# Nanobody substitutions at the surface of SdhE

The target is the bacterial FAD assembly factor SdhE.

Target sequence: MPQPETSERRKRLLHRSRYRGCLEADILLGRFAAAHLPAFDDRLLDQFEALLEEPDVDILAWVTGRLPVPARHDNDVMHLLRRFRPAG

Starting nanobody, numbered sequentially rather than by an antibody scheme: EVQLVESGGGQVETGGSLRLSCQASGSLDDISLVAWFRQRPGKEREFVATIMIESGRTTYGSSVKGRFTISRDNAKSTVYLQMNSLKPEDTAVYYCYAVLPDGPSWGQGTQVTVSS

All structures and outcomes here are computed rather than measured, with each change judged by how a predictive model rates the interface.

## CDR3 and the neighboring loops

We begin with Y97K+V99L+P101G, which is predicted to be strongly deleterious. In the starting CDR3, Y97 hydrogen-bonds to the backbone of target A35, V99 rests against target A35 and H36, and P101 pairs its backbone with that of target R85. The variant cannot be placed reliably, so we have no new contacts to inspect. Lysine gives up the tyrosine hydroxyl and glycine loosens the loop, but we cannot separate their effects.

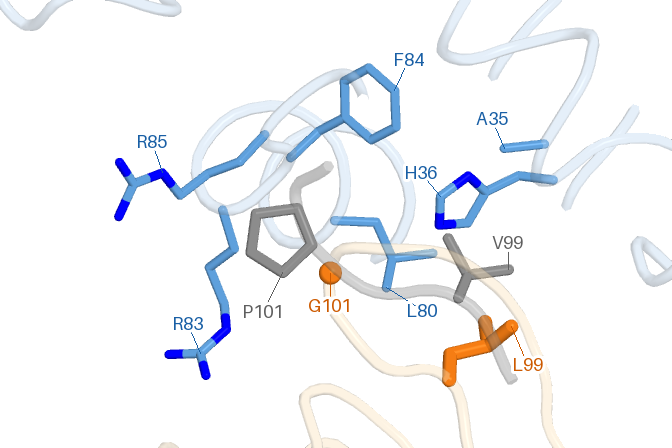
P101G and V99L near target A35, H36 and R85, with old side chains in gray, new ones in orange and target residues in blue. In every panel, a dashed line is a polar contact in that particular model; the description keeps to bonds found in a majority of the models.

The second trial, V99T+P101V, is inferior to the starting design by the score. T99 keeps valine's contacts and adds a hydrogen bond to target H36, while binder S32 loses its own bond to that histidine. V101 retains the backbone bond to target R85 but no longer lies snugly against it. Although binder T59 gains a bond to target D41, the proline's fit and rigidity may be worth more.

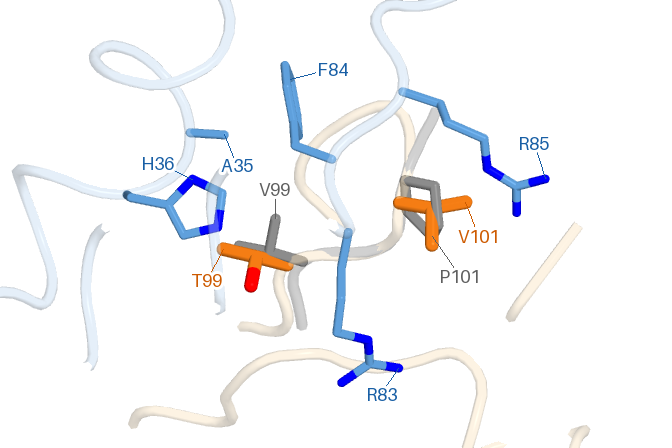
P101V and V99T beside target A35, H36 and R85.

With L33T+E54L, the nanobody is less likely to bind, by the model. L33 in CDR1 covers target H36 and A39, which the shorter threonine only grazes. E54 in CDR2 has a hydrogen bond to target H79 and a salt bridge to target R83, and leucine can form neither. Binder S32 and T50 also lose hydrogen bonds, so the cost could arise in several places.

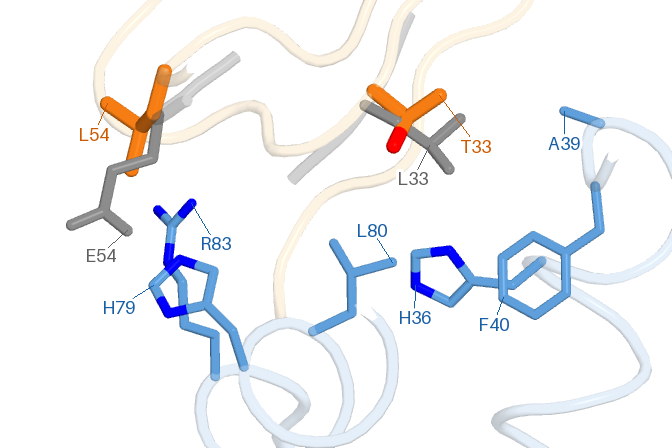
L33T and E54L with target H36, A39, H79 and R83.

S32D+R57W+D102Y is predicted to be beneficial, and it becomes the incumbent, the design we now edit and compare against. D32 trades serine's hydrogen bond to target H36 for contact with target L80 and a salt bridge to target R83. In CDR2, R57 has a salt bridge to target D76 but sits close to the positive target R43. Tryptophan gives up the bridge, removes the repulsion and leans on that arginine. In CDR3, Y102 settles against target R85, which aspartate hardly reaches.

Aromatic rings suit arginine's flat, charged end, so each substitution makes chemical sense, though none is tested alone. Nearby, binder T59 gains a hydrogen bond to target D41 and binder P101 meets target R83, while binder D29 loses its backbone bond to that residue.

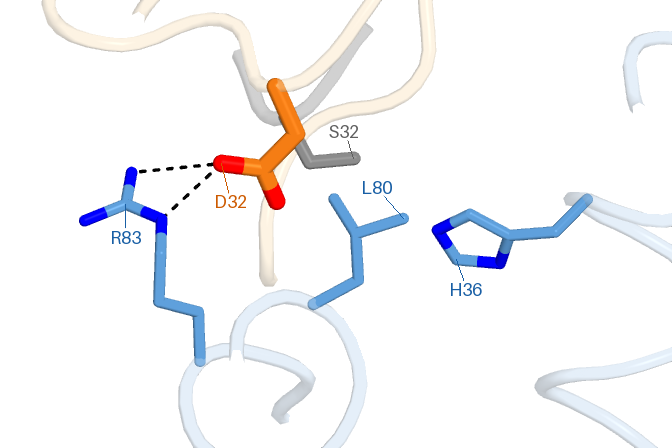
S32D among target H36, L80 and R83.

## Around target D41 and R83

Next comes M52A+T59R+P101E, far inferior to the incumbent by the score. The model finds no dependable arrangement for the complex. Alanine removes most of the side chain that meets target L80, arginine replaces the compact threonine bonded to target D41, and glutamate displaces the proline beside target R83 and R85. Both new charges look complementary on paper, but that does not ensure a fit.

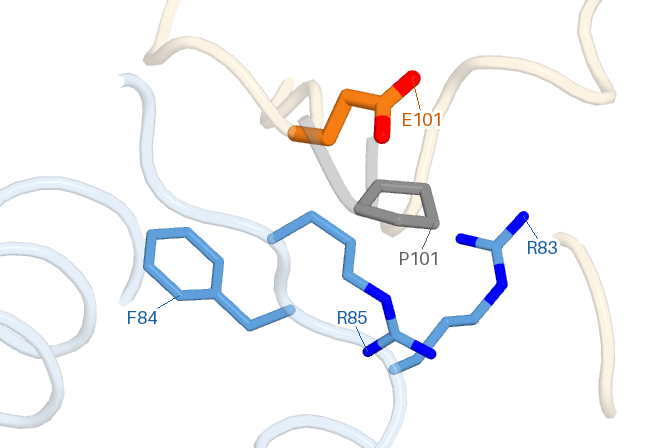
P101E next to target R83, F84 and R85.

The model also rates E54H+T59R+P101F much less likely to bind, again without a trustworthy structure. The residues replaced all make hydrogen bonds: E54 to target H79, T59 to target D41, and P101, through its backbone, to target R85. This trial shares T59R and the loss of proline with the previous one. Those are natural suspects, although neither is isolated.

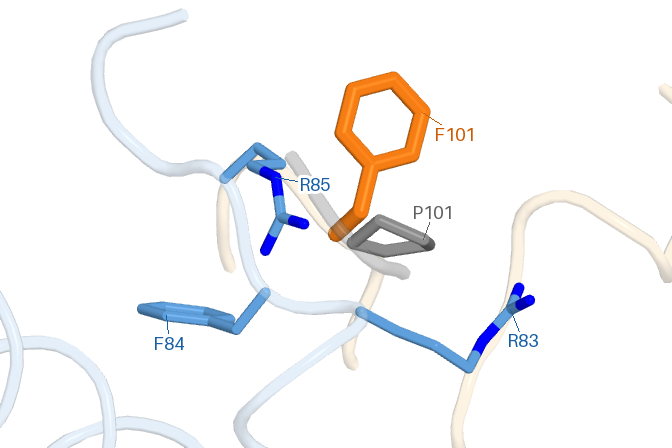
P101F alongside target R83, F84 and R85.

## The A35–A39 helix and its surroundings

For D32Y+Y97N+V99Y, the predicted effect is severely deleterious. Tyrosine at 32 cannot keep the salt bridge to target R83, and asparagine at 97 is probably too short to reach the backbone of target A35. Tyrosine at 99 puts a large ring where valine fits against target A35 and H36. These are inferences from the incumbent, because the variant's placement is too uncertain to read.

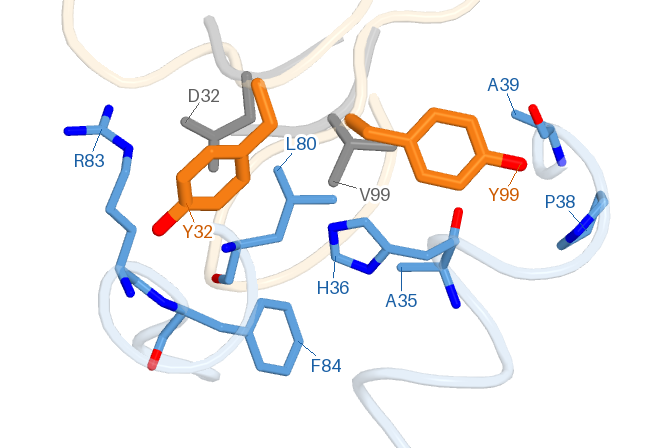
D32Y and V99Y laid onto the earlier design's pose, near target A35, H36, L80 and R83.

D30S+L33W, confined to CDR1, scores far below the incumbent. Position 30 only brushes target R83, before and after. W33 touches target H36 as well as A39, yet binder T50 loses its hydrogen bond to the backbone of target A39. The bulky indole may be disturbing the fit against the helix, though the lost negative charge could also contribute.

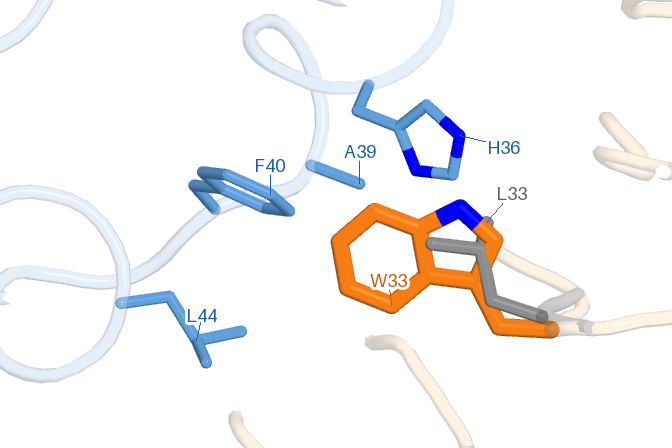
L33W with target H36, A39, F40 and L44.

D30W+L100D+P104I is predicted to be deleterious. W30 gains a backbone hydrogen bond to target R83, D100 loses leucine's faint contact with target F84, and I104 meets target A35 just as proline does. The contacts offer little explanation. Removing a proline that helps shape CDR3 is one possibility.

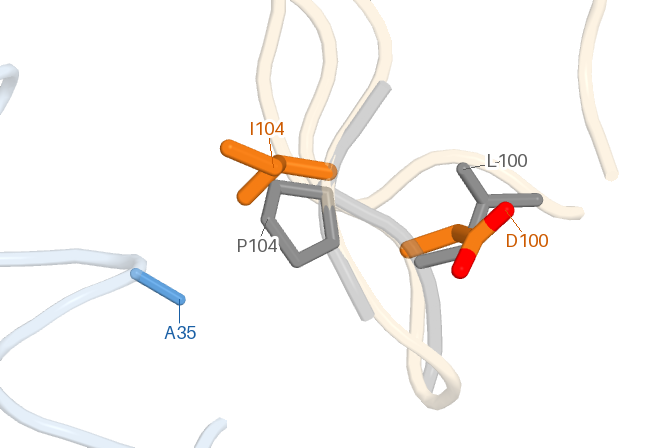
P104I and L100D, shown with target A35.

## CDR2 and the rim of the site

In the tenth trial, T50A+W57F+Y102L comes out neutral in the prediction, so the incumbent stays. A50 cannot make threonine's hydrogen bond to the backbone of target A39. F57 lies against target D41 instead of R43, L102 only skims target R85, and binder T59 loses its bond to target D41. Meanwhile, binder F47 gains contact with target P38, and binder M52 with target F40 and L44. This nonpolar packing may offset the losses.

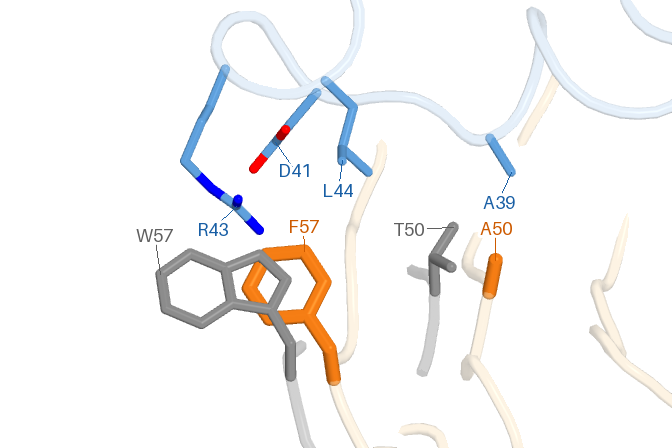
W57F and T50A near target A39, D41, R43 and L44.

L33I+M52R leaves the score about where it is and is not kept. Isoleucine shifts the contact at 33 from target A39 to H36. Arginine at 52 gives up methionine's contact with target L80 and scarcely reaches target L44. Binder T50 still touches target A39 but loses its hydrogen bond, and binder W57 and Y102 ease away from their arginines. The contacts do not explain why so much is tolerated.

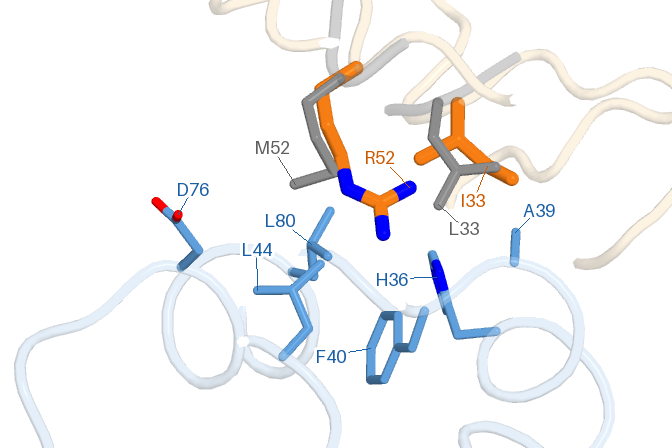
M52R and L33I among target H36, A39, L44 and L80.

E54H+L100D makes the design more likely to bind, by the model, and both substitutions are carried forward. H54 loses glutamate's hydrogen bond to target H79 and only lightly touches that residue and target R83. D100, like leucine, is marginal to target F84. No new contact accounts for the gain, although an acid near the arginine-rich end of the target might help at a distance. Both substitutions have appeared in inferior combinations, so a group's result is no verdict on each member.

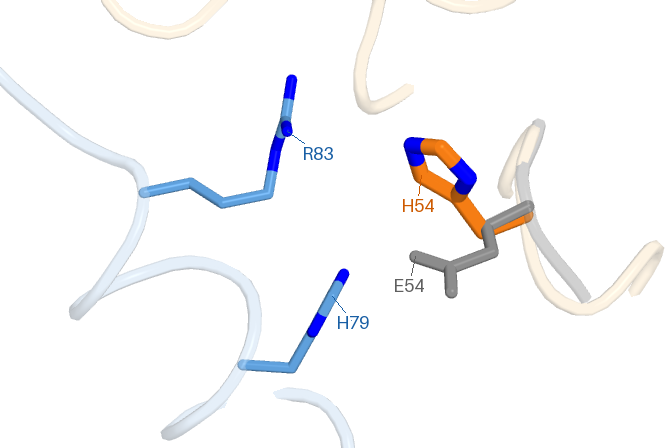
E54H beside target H79 and R83.

M52L, on its own, is superior by the score and gives us a new incumbent. In the design it is compared with, methionine touches target F40, L44 and L80, whereas leucine sits against target L44 and D76. Here we can credit a single substitution. Leucine is still hydrophobic but is branched and less flexible, so it may fit this patch at a smaller cost in lost motion.

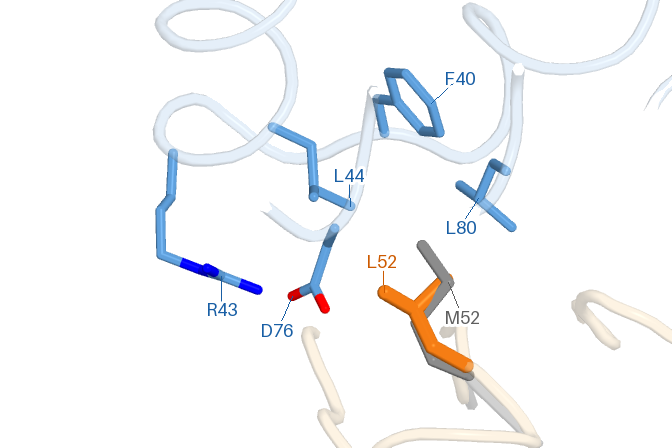
M52L with target F40, L44, D76 and L80.

We turn to H54T+Y102I+G103V, which the model predicts to be deleterious. H54, which in the incumbent now rests against target H79, becomes a threonine with no lasting target contact. I102 only grazes target R85, and V103 loses glycine's slight touch on target F84. Losing two rings at the rim may matter, as may restricting the backbone at 103. Leucine at 102 was tolerated in another combination, so we cannot call tyrosine essential.

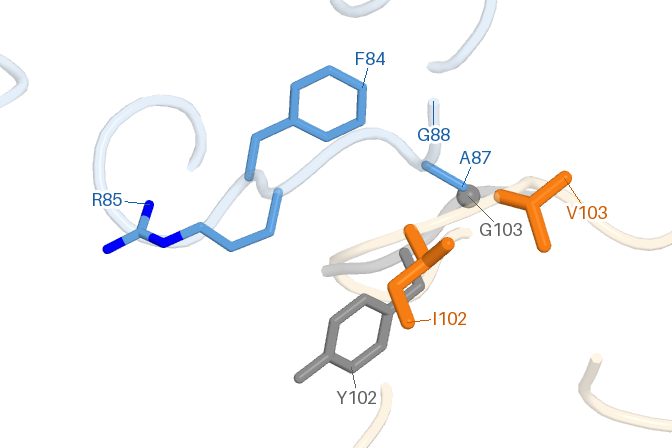
Y102I and G103V near target F84, R85 and A87.

D29F+L52I+S55T is inferior to the incumbent by the score. F29 loses aspartate's weak contact with target R83, and T55 stays at the fringe of target D76, as serine does. I52 keeps leucine's partners and adds target L80, so the contacts give no clear reason for the decline. An exposed phenylalanine, a lost acid or isoleucine's different branching could each play a part.

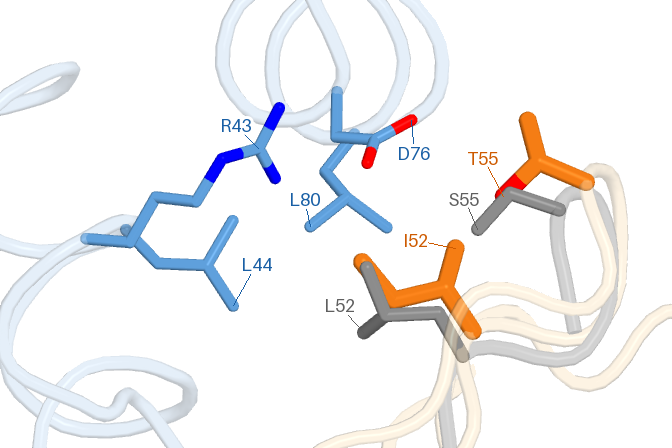
L52I and S55T with target R43, L44, D76 and L80.

## The face around target A39

The single substitution L33M is predicted to be neutral, and leucine stays. Methionine extends the contact from target A39 to H36 and F40, without a gain in the score. Together with the earlier threonine, tryptophan and isoleucine variants, this suggests that the position suits a medium-sized hydrophobic side chain.

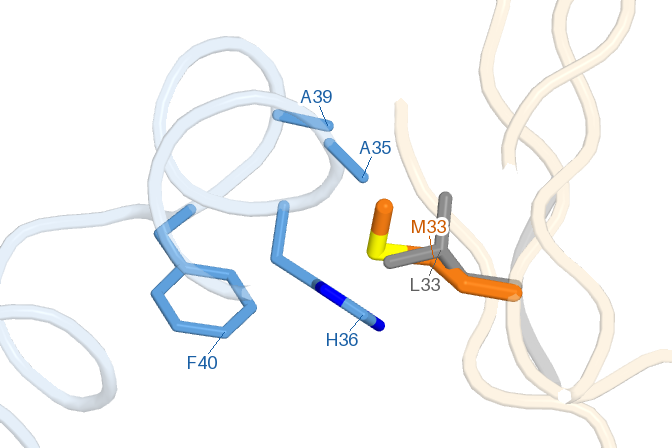
L33M against target H36, A39 and F40.

With S55R+Y97W+Y102G, binding is much less likely, by the model. R55 makes a salt bridge to target D76 but approaches the positive target R43, recreating the situation of the original R57. W97 spreads over target A35, P38 and A39 but forfeits the hydrogen bond to the backbone of A35. G102 has no ring to lay against target R85. Any of these costs might outweigh the added contacts.

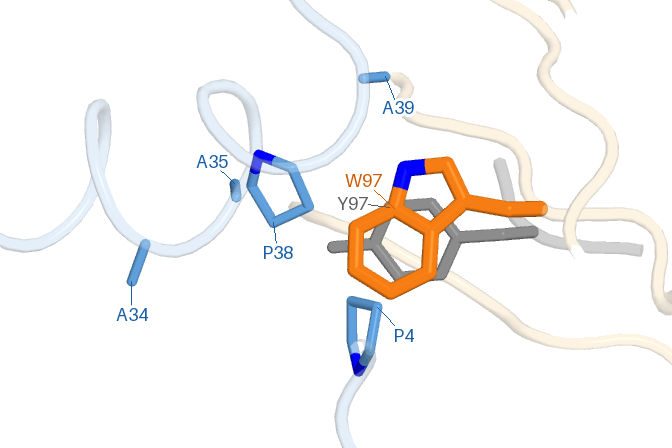
Y97W near target A35, P38 and A39.

## What SdhE asks of a binder

The best design overall carries S32D+M52L+E54H+R57W+L100D+D102Y. It is far superior to the start by the score, and its interface is predicted with confidence.

Final sequence: EVQLVESGGGQVETGGSLRLSCQASGSLDDIDLVAWFRQRPGKEREFVATILIHSGWTTYGSSVKGRFTISRDNAKSTVYLQMNSLKPEDTAVYYCYAVDPYGPSWGQGTQVTVSS

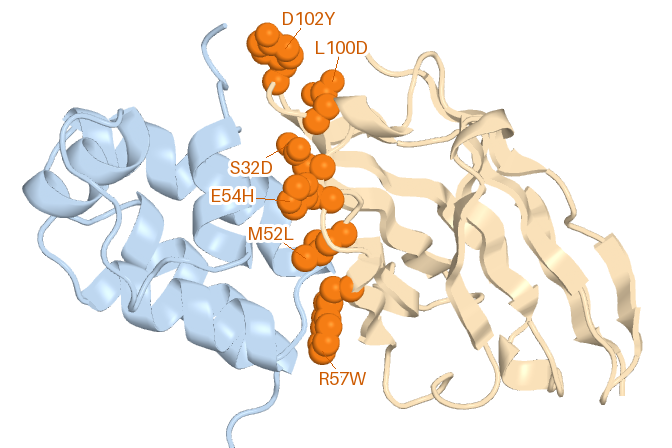
The final complex, with the target in pale blue, the binder in pale orange and side chains that differ from the start as orange spheres.

Along target A35 to A39, the predictions favor close, largely nonpolar packing. Binder position 33 takes a medium hydrophobic residue, supported by V99, P104 and the framework's F37 and F47. Binder Y97 supplies a hydrogen bond to the target backbone, and every combination replacing it fares much worse. The corresponding bond from binder T50 appears more dispensable.

At target R83 and R85, the predictions favor an acid at binder 32, proline at 101 and an aromatic ring at 102. Every variant lacking that proline is inferior, though always with other changes present. Binder H54 and D100 are favored as a pair, for reasons the contacts leave open.

In CDR2, the best-isolated preference is leucine over methionine at 52, against target L44 and D76. The predictions also favor an aromatic residue at binder 57, near target R43, and keeping the small, polar T59 opposite target D41. They argue against a positive charge close to target R43, against bulky rings at binder 33 or 99, and against adding contacts at the expense of fit.